# Redesigning a nanobody against GspB

The target was a type II secretion system protein GspB C-terminal domain-containing protein from Pseudomonadota.

Target sequence: MRFSDLPVEVQVEIPKLQITVHAYSPVPKERLVGINDLLLREGGSVSPDLKLEQITPDGMVMTYKGYRFRRGVR

Starting nanobody, numbered sequentially along the chain: QVQLVESGGGLAQAGGSLRLSCAASGRTSSIDTVAWFRQPPGKEREFVAAGTRGTTTTYYADSVKGRFTISRDNAKNTVYLQMNSLKPEDTAVYYCAAQPKNDENFSRSDDYWGQGTQVTVSS

A model of the two together, with the target as the first chain:
Amino acid sequence: MRFSDLPVEVQVEIPKLQITVHAYSPVPKERLVGINDLLLREGGSVSPDLKLEQITPDGMVMTYKGYRFRRGVR
Amino acid sequence: QVQLVESGGGLAQAGGSLRLSCAASGRTSSIDTVAWFRQPPGKEREFVAAGTRGTTTTYYADSVKGRFTISRDNAKNTVYLQMNSLKPEDTAVYYCAAQPKNDENFSRSDDYWGQGTQVTVSS
Repeated sequence: MRFSDLPVEVQVEIPKLQITVHAYSPVPKERLVGINDLLLREGGSVSPDLKLEQITPDGMVMTYKGYRFRRGVR
Repeated sequence: QVQLVESGGGLAQAGGSLRLSCAASGRTSSIDTVAWFRQPPGKEREFVAAGTRGTTTTYYADSVKGRFTISRDNAKNTVYLQMNSLKPEDTAVYYCAAQPKNDENFSRSDDYWGQGTQVTVSS
């Protein structure tokens, strides 16, 4: 599901995420995403409830309170 | 605990160069990734560059790619940011940050931060 498909009350709980770097690679250990002032690999957390599950070539998959959604780099 | 101290900031003219140092002390063997961030006047902190243990993989923000180079001296536990072709837009407080070694599916990129070093680039 895309971020825009989440319930509106869930969307407003998720803080604005500035994507500062998005590095995809076929080699998983070389993948990296910068979100605000954090650098995360797959499995890292933005906050206790907001996790970076997967880095994809055109964005990422995140989870928030049981909701799994896709997000682009913008 | 890990302590990070930045140095090498100062005043440069456009087109000039500076080299920043980030010296680490304490339990440095727990560090996986060292990154540089900067906070321009009146703006939020932004990513600049990062390098991982082993240094074969480096990452740069688009705005600095080709001008800045991250490197390390493992004997001194020091990471450098070589800044060439400086622009007034590079004016900021520069911070180094260290991410602990983390092989789980969860990681925080920046558990340790230095105090920052000012870089000012005049036109």

All structures and binding outcomes described here were computed by a predictive model, not measured.

## Glu104Leu, Asn105Val and Phe106Leu

This variant changed neighboring residues in the binder's CDR3 loop. Glu104 and Asn105 had no stable contact with the target, and Phe106 only grazed the target's Gly43, Gly44 and Ser45.

Following these changes, the complex showed essentially unchanged predicted binding. The variant could not be placed on the target with confidence, so there were no contacts to interpret. The starting design was retained.

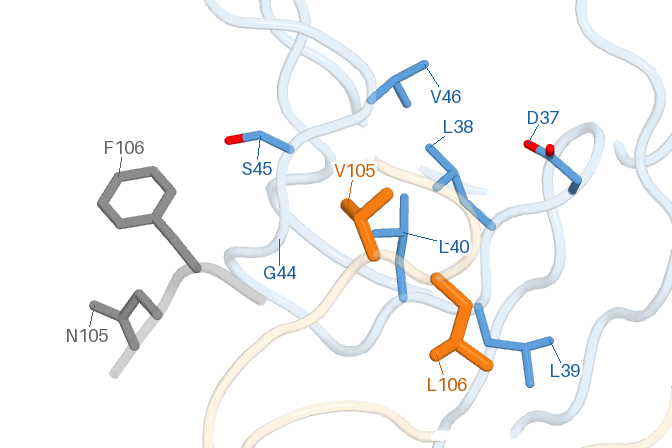
Phe106Leu and Asn105Val are shown near target residues Asp37 to Leu40 and Gly44 to Val46, with old side chains gray, new ones orange and the target blue. Throughout, dashed lines are the polar contacts of just the one model drawn; a bond that most other predictions lack is treated as absent in the text.

## Thr33Leu, Gln99Leu and Phe106Leu

Thr33, in the binder's CDR1, brushed the target's Arg41. In CDR3, Gln99 hydrogen-bonded to the backbone of target Leu39, and Phe106 lay loosely against target Gly43 to Ser45.

Here the changes raised predicted binding, and the variant became the best design so far. Leu33 lightly touched target Leu39 and Arg41, Leu99 kept only a faint contact with Leu39, and Leu106 had no consistent partner. These sparse contacts did not explain the gain, and no single change could be credited.

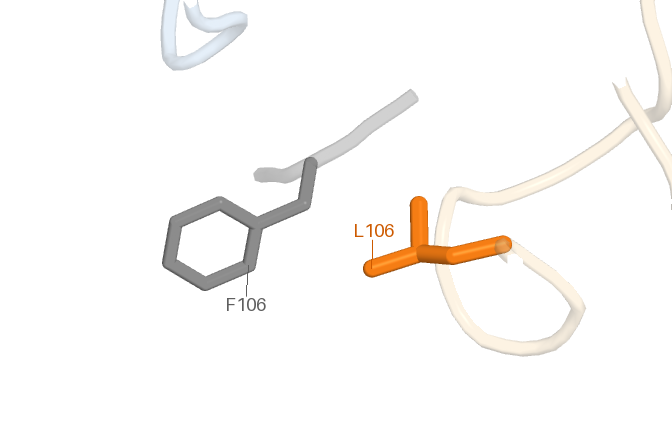
Phe106Leu is shown with no target residue close enough to be drawn.

## Glu104Leu

The binder's Glu104, in CDR3, still had no lasting contact with the target.

Glu104Leu was favorable for predicted binding and was carried forward. Leu104 packed against target Arg41 and Gly43 and formed a backbone-to-backbone hydrogen bond with Arg41. In the binder's CDR2, Thr57 gained a hydrogen bond to target Glu30, and Tyr59 gained one to Arg41. Glutamate has the same backbone groups as leucine, so the side chain probably helped by settling the loop where those groups could pair. Arginine's long stem also offers a surface for nonpolar packing.

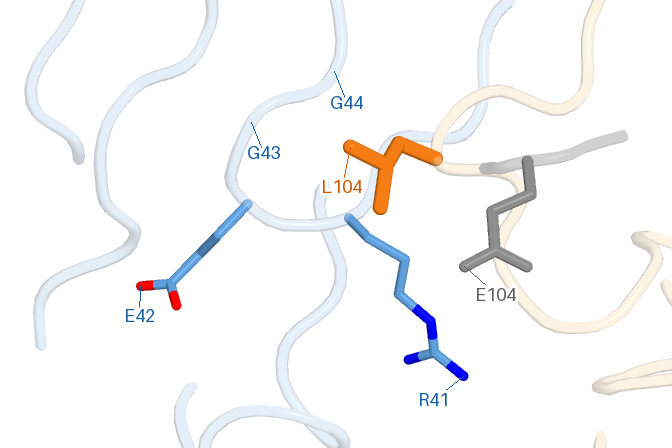
Glu104Leu is shown beside target Arg41, Glu42, Gly43 and Gly44.

## Ala35Ile, Thr57Ser and Leu106Ile

The binder's Ala35, in CDR1, grazed target Leu39, and Thr57 hydrogen-bonded to target Glu30. In the best design so far, Leu106 now packed against Leu39 and shared a backbone hydrogen bond with it.

Together these changes strongly disfavored modelled binding and were dropped. No reliable pose emerged. The isoleucines may have fitted poorly around target Leu39, but the effects of the three changes could not be separated.

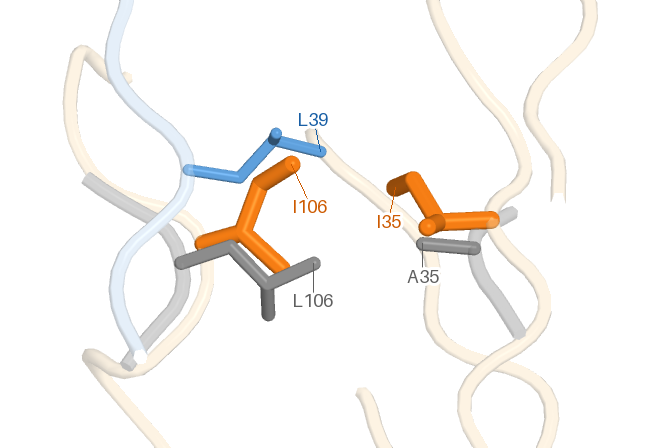
Leu106Ile and Ala35Ile are shown around target Leu39.

## Tyr59Met

The binder's Tyr59 packed against target Ala23, Glu30 and Leu32, and hydrogen-bonded to both Arg41 and the Glu30 backbone.

Following Tyr59Met, the complex showed severely impaired predicted binding, and tyrosine stayed. The variant's position on the target was uncertain. Methionine has neither a flat ring nor a hydroxyl, so it probably could not reproduce tyrosine's combination of packing and hydrogen bonding.

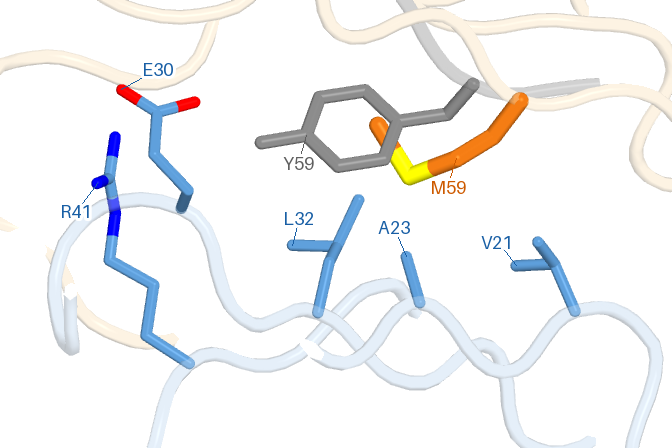
Tyr59Met is shown among target Val21, Ala23, Glu30, Leu32 and Arg41.

## Leu33Glu

The binder's Leu33 made only a glancing contact with target Arg41.

Here Leu33Glu lowered predicted binding sharply and was discarded. Glu33 did form a salt bridge with Arg41, but that arginine lost its salt bridge with binder Asp32, its hydrogen bond with Tyr59 and its packing with Leu104. The new carboxylate seems to have drawn it away from its existing partners. An added salt bridge has to be weighed against whatever it displaces.

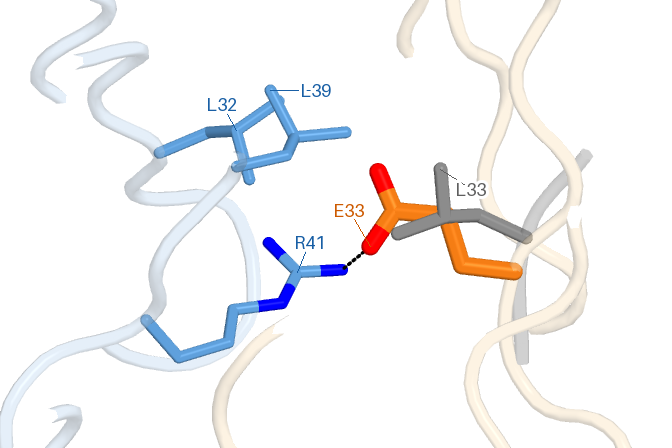
Leu33Glu is shown near target Leu32, Leu39 and Arg41.

## Asp32Asn

Asp32, in the binder's CDR1, formed a salt bridge with target Arg41.

Asp32Asn was unfavorable for predicted binding, so aspartate was kept. Asn32 still hydrogen-bonded to Arg41, while binder Thr57 lost its hydrogen bond to target Glu30. Asparagine is nearly the shape of aspartate but is neutral, which suggested that the charge itself mattered here.

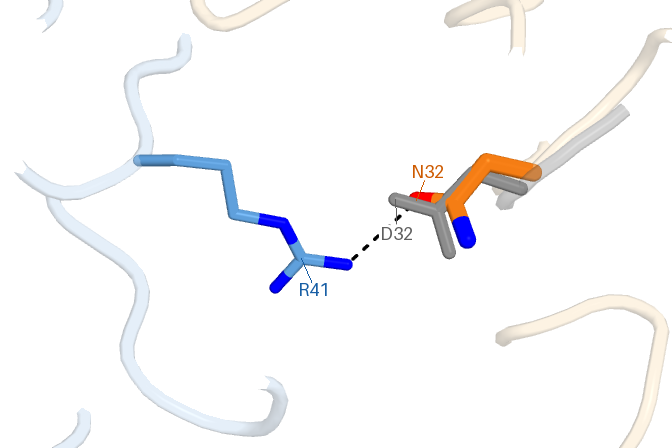
Asp32Asn is shown next to target Arg41.

## Asn105Val

By this stage, the binder's Asn105 packed against target Leu40 and Gly44 and hydrogen-bonded to the backbone of Ser45.

Asn105Val in CDR3 favored modelled binding and joined the best design so far. Val105 gave up the hydrogen bond but packed against target Leu38 as well as Leu40 and Gly44, and binder Leu33 came to rest on target Leu32. A small nonpolar side chain probably suited this leucine-rich patch better than an amide. The design now held all the changes from the first variant, which had brought no predicted gain on the starting sequence, so their value apparently depended on Leu33, Leu99 or both.

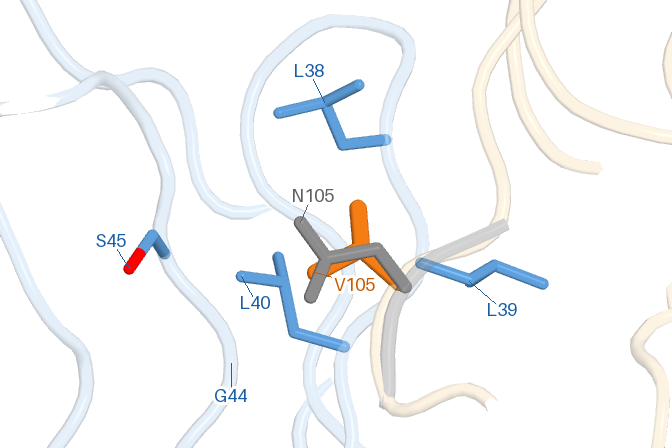
Asn105Val is shown with target Leu38, Leu39, Leu40, Gly44 and Ser45.

## Thr52Leu, Thr57Val and Asp111Gly

In the binder's CDR2, Thr52 skimmed target Arg41, while Thr57 packed against and hydrogen-bonded to target Glu30. Asp111, in CDR3, had no persistent target contact.

Following these changes, the complex showed improved predicted binding, and all were adopted. Leu52 packed against the target's helical Lys29 and Glu30, Val57 kept the packing on Glu30 without the hydrogen bond, and Gly111 stayed out of contact. Binder Tyr59 lost its hydrogen bond to Arg41, and Val105 lost contact with target Leu38. Covering the nonpolar stems of Lys29 and Glu30 may have outweighed these losses, though no change was tested alone.

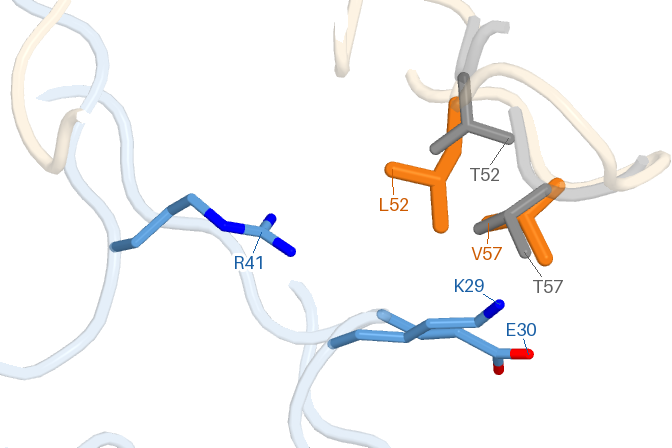
Thr52Leu and Thr57Val are shown near target Lys29, Glu30 and Arg41.

## Leu106Ser

The binder's Leu106 packed against target Leu39, and their backbones were hydrogen-bonded.

Here Leu106Ser lowered predicted binding steeply and was not kept. Ser106 only brushed target Leu38 and Leu39, and the backbone bond disappeared. Binder Leu104 also lost its backbone bond to Arg41 and its packing on Gly43 and Gly44. A small polar side chain probably could not hold this stretch of CDR3 against the target.

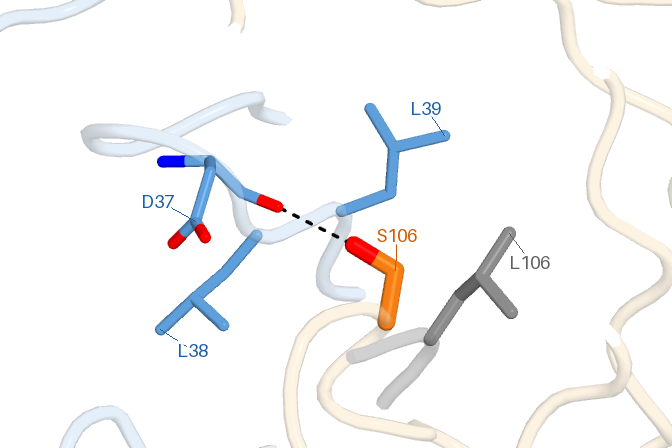
Leu106Ser is shown beside target Asp37, Leu38 and Leu39.

## Val57Ile, Leu104Tyr and Val105Ile

The binder's Val57 rested on target Glu30, and Val105 on target Leu40 and Gly44. Leu104 packed against target Arg41, Gly43 and Gly44 and made its backbone bond with Arg41.

This combination was unfavorable for predicted binding and was set aside. Ile57 still touched Glu30. Tyr104 kept the backbone bond and the glycine contacts but no longer packed on Arg41, and Ile105 retained only Leu40. Every replacement was larger, and the added bulk may have spoiled a close fit, though the responsible change was unclear.

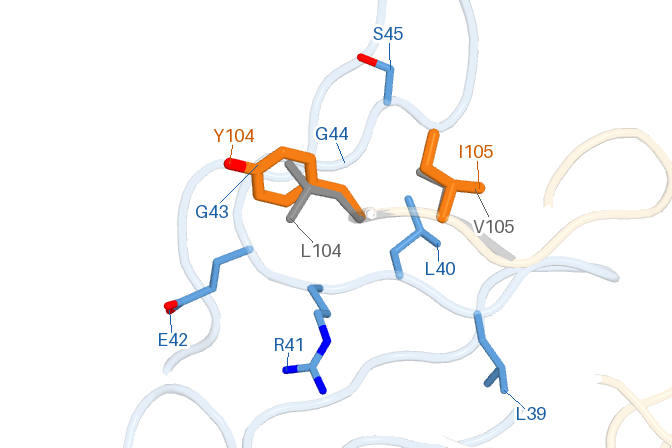
Leu104Tyr and Val105Ile are shown along target residues Leu39 to Ser45.

## Tyr59Val

The binder's Tyr59 now packed against target Ala23 and Leu32 and hydrogen-bonded to the Glu30 backbone.

Tyr59Val in CDR2 disfavored modelled binding, and tyrosine again stayed. Val59 touched target Val21 and Ala23 but lost Leu32 and the hydrogen bond. Binder Phe37 lost its packing on target Leu39, and Leu52 on Lys29. New contacts from binder Leu33 to Leu39 and from Asp103 to Arg41 evidently did not compensate. As with methionine, nonpolar character alone seemed unable to replace the ring and hydroxyl.

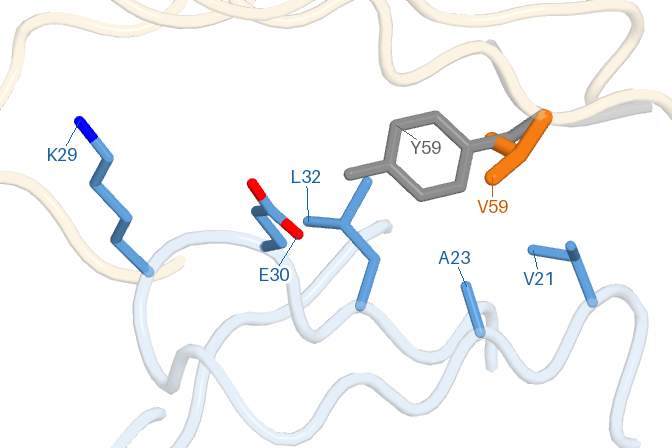
Tyr59Val is shown among target Val21, Ala23, Lys29, Glu30 and Leu32.

## Leu33Glu, Leu99Ile and Leu106Ile

The binder's Leu33 packed against target Leu32, Leu99 grazed target Arg41, and Leu106 held target Leu39 through packing and a backbone bond.

Following these changes, the complex showed greatly impaired predicted binding, and none was adopted. Glu33 and Ile99 had no stable target contact, and binder Leu52 left target Lys29, although Ile106 kept both interactions with Leu39. Leu33Glu had been costly alone and was a plausible contributor, but the isoleucines could not be cleared.

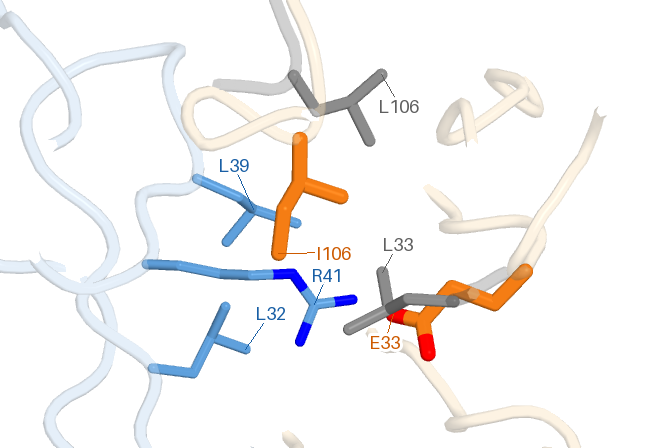
Leu106Ile and Leu33Glu are shown near target Leu32, Leu39 and Arg41.

## Leu106Phe

This change restored the binder's original residue in place of the leucine that packed on and backbone-bonded to target Leu39.

Here Leu106Phe lowered predicted binding markedly, so leucine remained. Phe106 preserved both interactions, binder Val105 gained packing on target Ser45, and Leu52 lost target Lys29. Such modest shifts did not account for so large a drop. The rigid ring may simply have been an awkward fit.

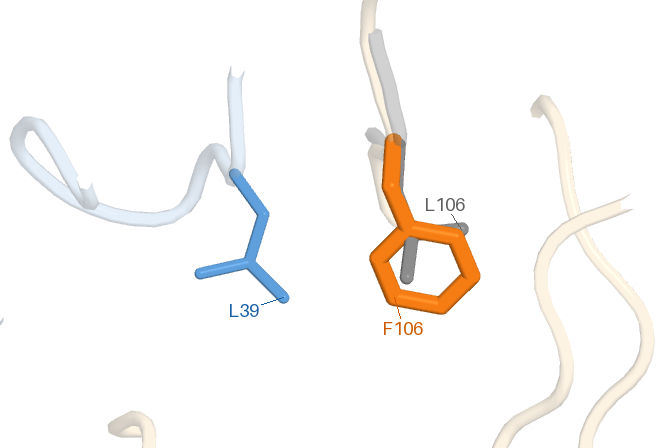
Leu106Phe is shown against target Leu39.

## Leu106Arg

The same binder leucine, with its packing and backbone bond to target Leu39, was exchanged for arginine.

Leu106Arg was highly unfavorable for predicted binding and was dropped. Arg106 only skimmed target Leu38, Leu39, Leu40 and Ser45. The backbone bonds from binder positions 104 and 106 both vanished, as did Leu52's packing on target Lys29. A long, charged side chain was probably ill suited to this nonpolar surface.

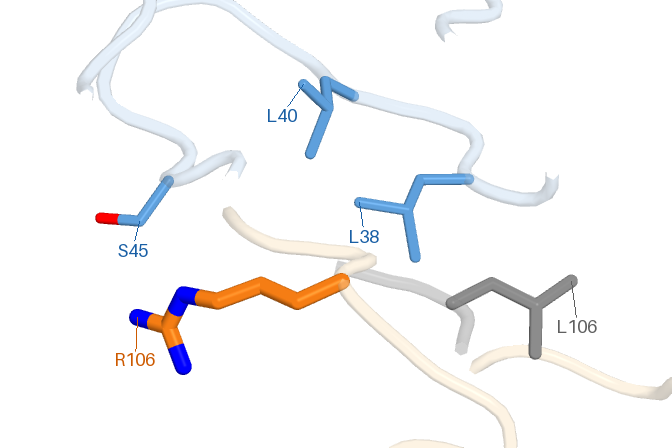
Leu106Arg is shown near target Leu38, Leu40 and Ser45.

## Leu106Met

Methionine replaced the binder's Leu106, again at its contact with target Leu39.

Leu106Met in CDR3 disfavored modelled binding, though less than serine, phenylalanine or arginine had, and it was not kept. Met106 retained the packing and the backbone bond, so the contacts did not explain the loss. Methionine resembles leucine in size and hydrophobicity, but its flexible, unbranched chain may have fitted less snugly.

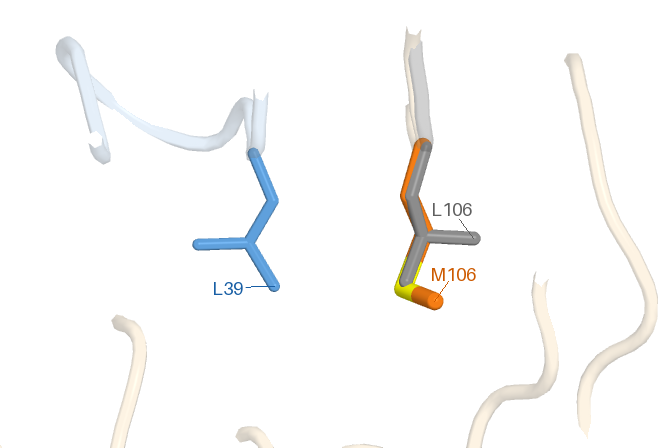
Leu106Met is shown against target Leu39.

## The final design and what the target wants

The best design overall carried Thr33Leu, Thr52Leu, Thr57Val, Gln99Leu, Glu104Leu, Asn105Val, Phe106Leu and Asp111Gly. Its predicted binding was far better than that of the start, and its interface was modelled with confidence.

Final sequence: QVQLVESGGGLAQAGGSLRLSCAASGRTSSIDLVAWFRQPPGKEREFVAAGLRGTTVTYYADSVKGRFTISRDNAKNTVYLQMNSLKPEDTAVYYCAALPKNDLVLSRSDGYWGQGTQVTVSS

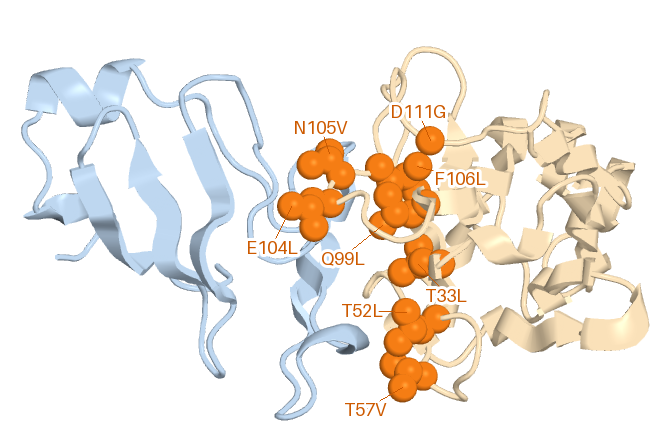
The whole final complex is shown with the target pale blue, the binder pale orange and the side chains that differ from the start as orange spheres.

The predictions favored a compact, nonpolar CDR3 segment along the target's Leu39 to Gly44. Binder Leu104 and Leu106 paired backbones with target Arg41 and Leu39, and Val105 covered Leu40 and Gly44. Position 106 was especially selective, preferring leucine to every replacement tested alone. The binder's framework Phe37 and Phe47, never varied, also packed on target Leu39, with Phe47 reaching Val21.

Elsewhere, the predictions favored a negative charge at binder position 32 for target Arg41, leucine at 33 against target Leu32, and tyrosine at 59 to span target Ala23, Leu32 and the Glu30 backbone. Nonpolar Leu52 and Val57 suited the target's Lys29 and Glu30, although they were supported only as part of a group.

The predictions argued against a competing acid at binder position 33, removing the charge at 32, trading Tyr59 for a nonaromatic side chain, enlarging 57, 104 and 105 together, and placing a small polar, charged or aromatic residue at 106.